The target is the DUF6869 domain-containing protein from Modestobacter.

Target sequence: MDLTWADAVPAYRRHHELSRGDGEAGGHRWALERVEDAVRDGDLPVEVLDAMVRDPDGDAEYRAHLAAGPLEDLLAHHTDAYAAAFADRCSADPRWVEALGGVWLEAAVWDRLPAVLQRIVPEPCRRVPAVPGPHPRAGRSRLSPAVADA

Starting minibinder sequence: MSLLELLRELLELFEALIDAEPSDRAFYLSQIRIEAAEIKAQVKQLVKEGEISEEEAQEYSSILNYVAHPSESDPEEYEEMKDYIEYLINQ

Every structure and outcome here comes from computational prediction, and none was measured in an experiment.

The first step changed Y to A at position 84 of the binder, and predicted affinity fell. Y84, in helix 4, had rested against the target's P132, whereas alanine kept no steady contact. Aromatic rings pack well against proline, so the lost contact may have mattered in this design. The starting sequence remained the working design.

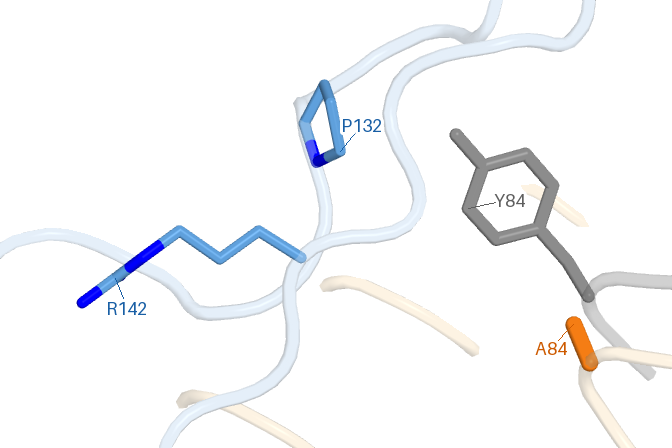
Y to A at position 84 is shown near the target's P132 and R142, with the old side chain gray, the new one orange and target residues blue. Each close-up shows one of several predicted models, with close polar atoms joined by dashes; the description keeps to bonds found in a majority of the models.

Changing E to D at position 55, in helix 3, came out behind in the prediction. E55 had formed a salt bridge with the target's R127, but D55 had no lasting partner and the binder shifted. Aspartate has the same charge on a shorter side chain, which suggests that reach mattered as well as charge.

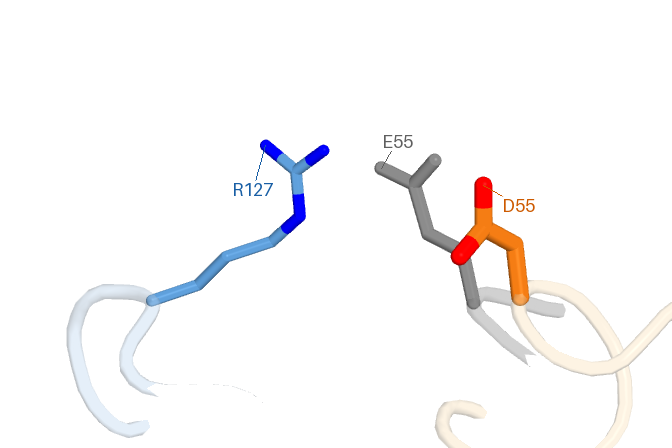
E to D at position 55 is shown with the target's R127.

With P to N at position 75, in helix 4, predicted affinity was essentially unchanged. Neither residue made steady contact with the target. The binder moved and its V47 met the target's W104, but this brought no clear benefit, and the proline stayed.

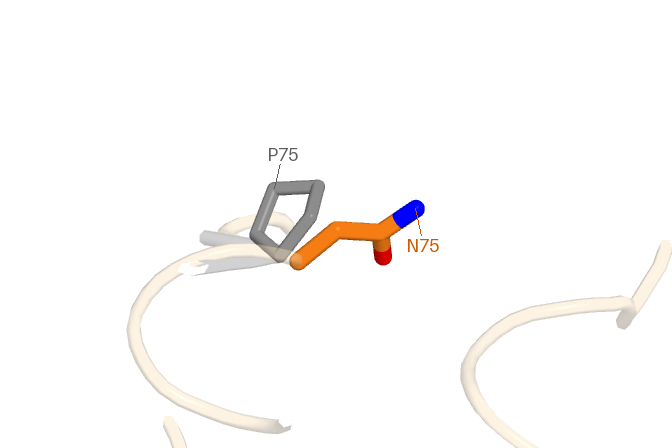
P to N at position 75 is shown with the old binder laid onto the new pose and no target residue close enough to draw.

The next step combined R to H at position 33 with E to Y at position 55, for a predicted loss. R33, in helix 2, had made salt bridges with the target's E36 and D73, and the shorter, mostly neutral histidine only grazed them. Y55 lay against the target's V128 in place of the bridge to R127, and the pose changed. Both mutations removed charge pairing, so either could have been responsible.

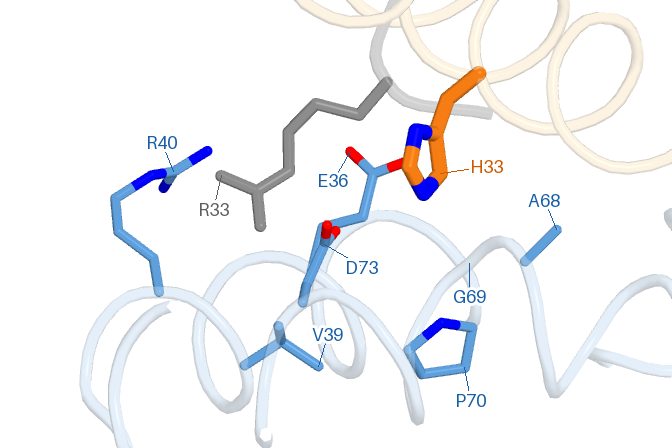
R to H at position 33 is shown among target residues including E36, R40 and D73.

A to P at position 57, together with E to D at position 77, was strongly disfavored by the calculation. A57 had sat against the target's W104, while the binder's E77 had no steady partner. The variant could not be placed reliably. A proline that disrupted helix 3 beside W104 is a plausible cause, though it was not tested alone.

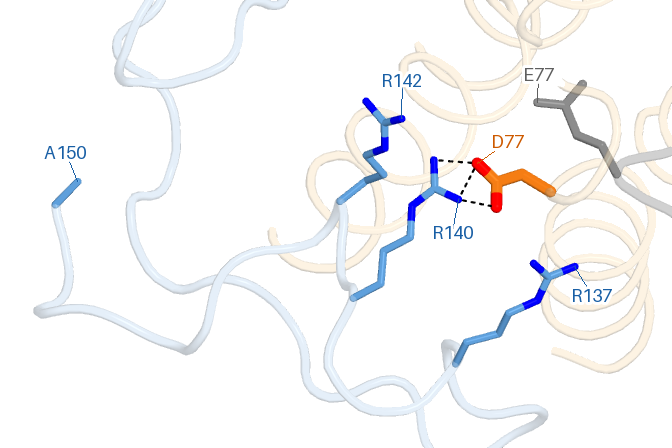
E to D at position 77 is shown with the target's R137, R140, R142 and A150.

Predicted affinity fell with Y to D at position 66, in helix 3. Y66 had made no steady target contact, and the variant's binding position was uncertain, so the contacts do not explain the loss. Replacing a large ring with a small charged group may have disturbed the binder's own packing.

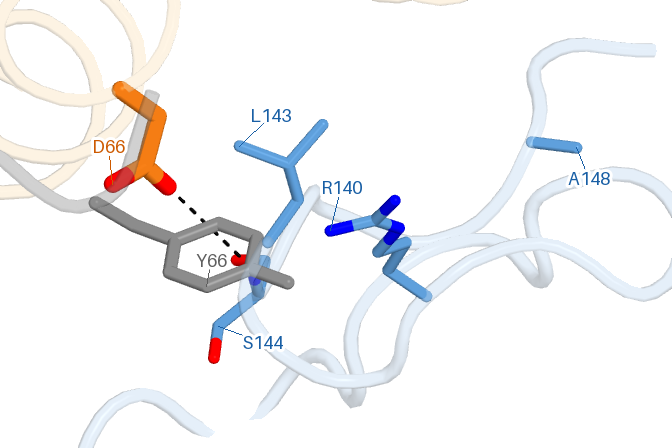
Y to D at position 66 is shown with the target's R140, L143, S144 and A148.

Q to E at position 31, in helix 2, came out level in the prediction. Q31 had only brushed the target's H15 and L32, and E31 was similarly marginal beside the target's R29, forming no salt bridge. The binder shifted, and its Q58 gained contacts with the target's W104 and C125 backbone, without a net gain. The mutation was not kept.

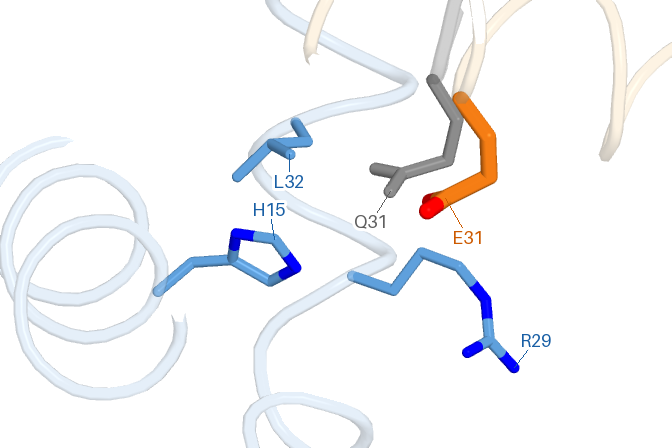
Q to E at position 31 is shown with the target's H15, R29 and L32.

E to A at position 38 and D to E at position 74 together gave a predicted loss. E38, in helix 2, had been close to the like charge of the target's E61, and alanine removed that apparent repulsion. Loop position 74 had no steady contact before or after. The binder settled differently, picking up the target's P124, L143 and A146. These contacts leave the loss unexplained.

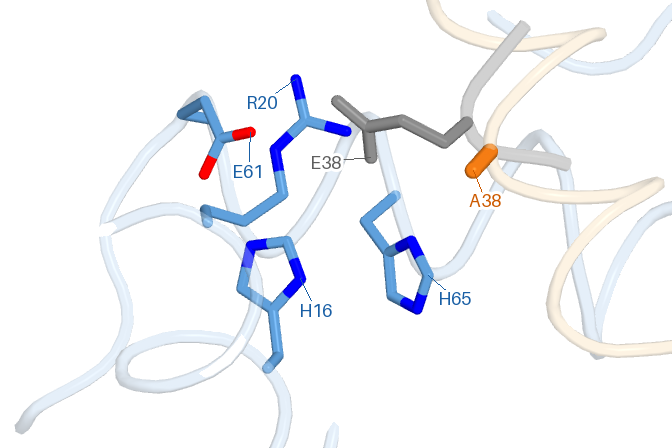
E to A at position 38 is shown with the target's H16, R20, E61 and H65.

The calculation also disfavored E to P at position 38 paired with K to Y at position 44, both in helix 2. K44 had formed a salt bridge with the target's E72, hydrogen bonded to the G102 backbone and lain against W104. No dependable pose emerged for the variant. Tyrosine cannot supply lysine's charge, and proline may have distorted the helix, but the effects cannot be separated.

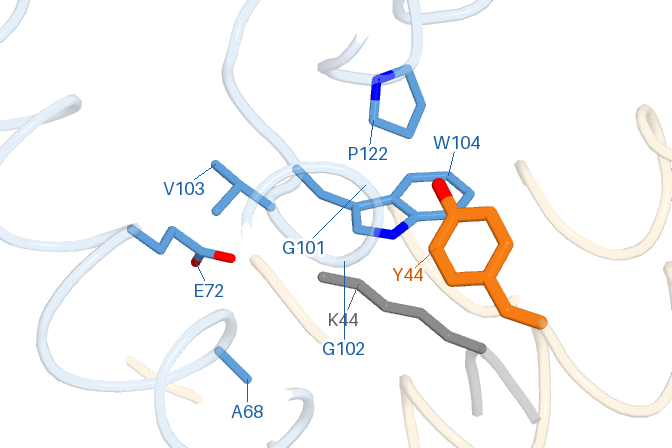
K to Y at position 44 is shown among target residues including E72, G102 and W104.

Predicted affinity dropped for E to D at position 59 with N to H at position 65, both in helix 3. E59 had no steady contact, and N65 had only skimmed the target's E72. The model could not settle where the variant sat, and the old contacts offer little explanation.

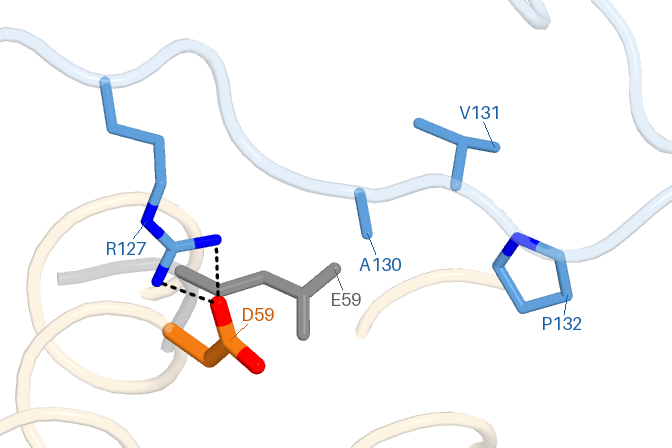
E to D at position 59 is shown with the target's R127, A130, V131 and P132.

K to A at position 40, with E to Q at position 77, produced a large predicted loss. K40, in helix 2, had packed against the target's A68, hydrogen bonded to its backbone and paired with E72. The variant had no trustworthy pose. Alanine lacks lysine's length and charge, making it the more obvious suspect, although both steps that altered the binder's E77 fell far behind.

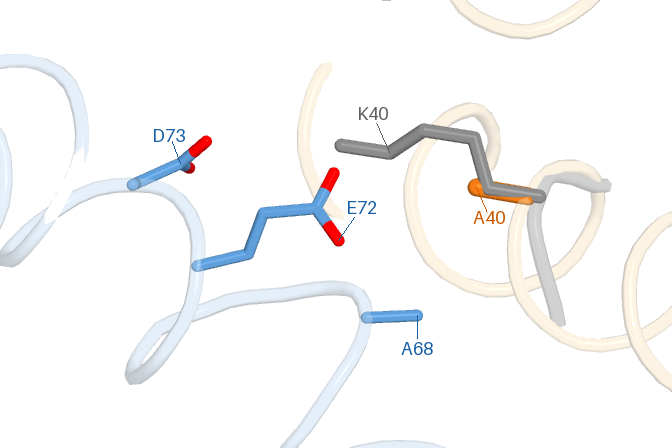
K to A at position 40 is shown with the target's A68, E72 and D73, with the variant laid onto the earlier design's pose.

Combining Q to E at position 31 with E to Q at position 55 came out behind in the prediction, and the binder's placement was uncertain. The first mutation had been neutral alone, which points toward the second. Glutamine has glutamate's length but no charge to pair with the target's R127. Taken with the aspartate and tyrosine variants, this suggests that position 55 needed both reach and negative charge.

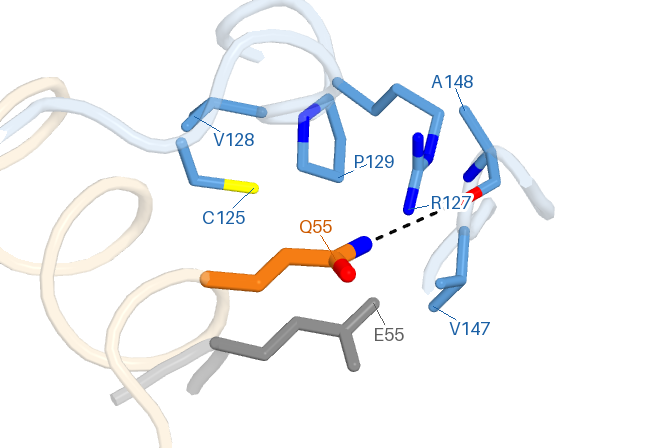
E to Q at position 55 is shown among target residues including C125, R127 and V128.

Q to M at position 31 with H to W at position 69 gave a large predicted gain and became the working design. M31 packed against the target's H15, which glutamine had only brushed. In the loop after helix 3, H69 had contacted the target's H77, and W69 extended across R40 and D73 as well. The binder's A41 also met the target's A64. A flexible nonpolar chain suits a histidine ring, and a broad indole can cover long charged side chains. Both probably buried more surface, but neither was tested alone.

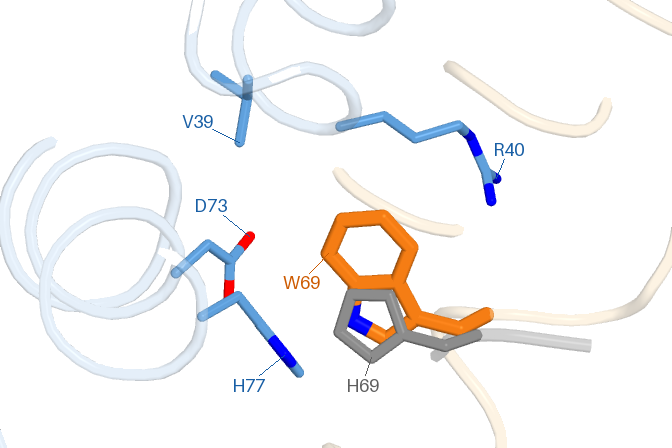
H to W at position 69 is shown with the target's V39, R40, D73 and H77.

On this new background, predicted affinity fell sharply with R to E at position 33 and D to T at position 83. R33 had bonded to the target's E36 through both side chain and backbone. E33 gained a salt bridge with the target's R40 but lay near the like charges of E36 and D73. The binder shifted, and its D24, S30 and M31 lost their hold on the target's R29, E36 and H15, respectively. Position 83, in helix 4, gave up only a faint contact with the target's R140, so the charge reversal is the likelier cause.

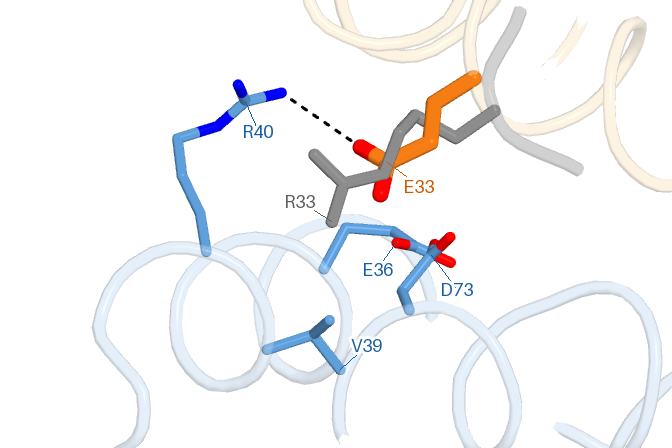
R to E at position 33 is shown with the target's E36, V39, R40 and D73.

D to E at position 83 with Y to D at position 84 made no clear difference to predicted affinity and was not carried forward. Y84 had been lying against the target's P132 and P136 and hydrogen bonding to the backbone of G133 and P134. Neither new residue held a steady contact, and the pose moved. The contacts do not explain why this was tolerated when alanine had not been, but the tyrosine was evidently not essential in every setting.

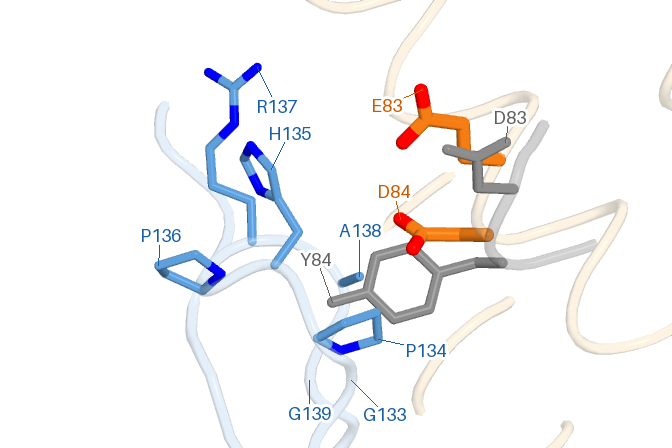
Y to D at position 84 and D to E at position 83 are shown beside the target's G133 through G139.

A to V at position 41, in helix 2, was neither favored nor disfavored by the calculation. Valine rested on the target's A64 as alanine had, and the backbone of the binder's P70 gained a hydrogen bond to the target's R40. There seemed to be room for a slightly larger nonpolar group but no reward, and alanine was retained.

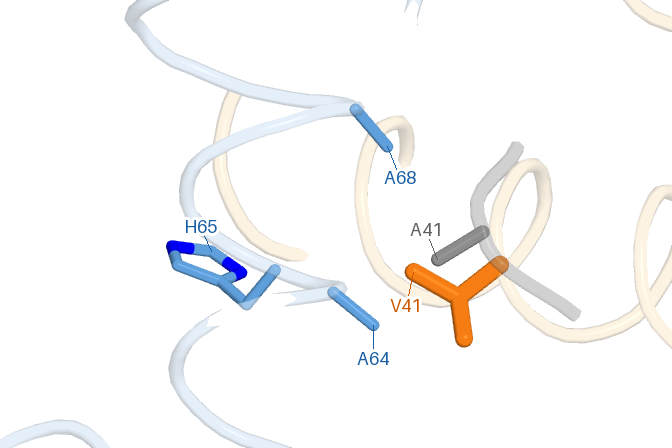
A to V at position 41 is shown with the target's A64, H65 and A68.

A to Q at position 41 lowered predicted affinity. Glutamine kept the contact with the target's A64, reached H65 and hydrogen bonded to E61, while the binder's I34 and Q58 also gained contacts. The added interactions do not account for a loss. Fitting a longer polar group where alanine and valine sat comfortably may have cost more than it returned.

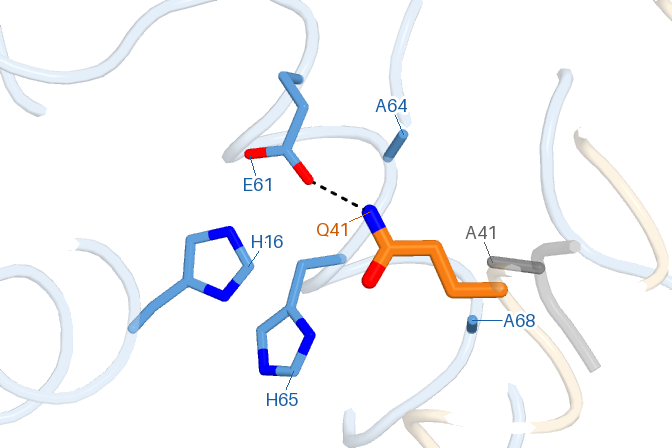
A to Q at position 41 is shown with the target's H16, E61, A64, H65 and A68.

Q to H at position 58, in helix 3, came out ahead in the prediction and was kept. Q58 had rested on the target's V128, whereas H58 also packed against W104 and C125. The flat ring probably fitted this largely nonpolar patch better than the amide. The binder's S61 and Y84 gained contacts with the target's W104 and V131, respectively, and its E38 no longer sat close to the target's E61.

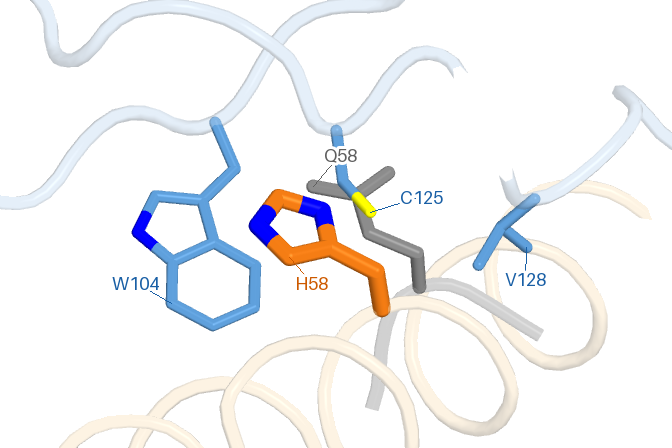
Q to H at position 58 is shown with the target's W104, C125 and V128.

This last working design was the best overall, far ahead of the start in the prediction and with a confidently modelled interface. It carried Q to M at position 31, Q to H at position 58 and H to W at position 69.

Final sequence: MSLLELLRELLELFEALIDAEPSDRAFYLSMIRIEAAEIKAQVKQLVKEGEISEEEAHEYSSILNYVAWPSESDPEEYEEMKDYIEYLINQ

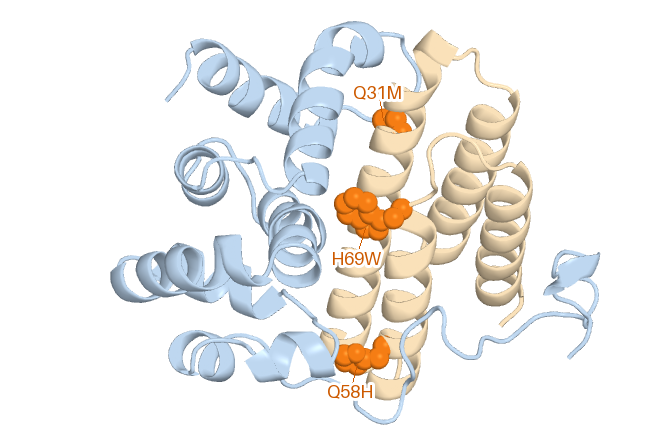
The final complex is shown with the target pale blue, the binder pale orange and the side chains that differ from the start as orange spheres.

For this target, the predictions favor long, positively charged side chains along binder helix 2: R33 facing the target's E36, and K40 and K44 facing its E72. The evidence for these comes from contacts and paired mutations. In helix 3, they favor glutamate at position 55 to reach the target's R127, and histidine at position 58 against the target's W104, C125 and V128, with the small A57 and S61 also lying on W104. The largest predicted gain came jointly from methionine at position 31, against the target's H15, and tryptophan at position 69, across its R40, D73 and H77.

The calculations also support a small nonpolar residue at position 41, opposite the target's A64. E38 and Y66 appear worth keeping: in the final model, the former hydrogen bonded to the target's H16 and H65, and the latter packed against its V131 and P132. The case for Y84 is mixed. The predictions argue against shortening or neutralizing the side chain at position 55 and, less directly, against removing or reversing helix 2's positive charges or putting proline within the contacting helices. Extra contacts alone did not ensure a predicted gain, and the favored changes extended packing while leaving the main charge pairs in place.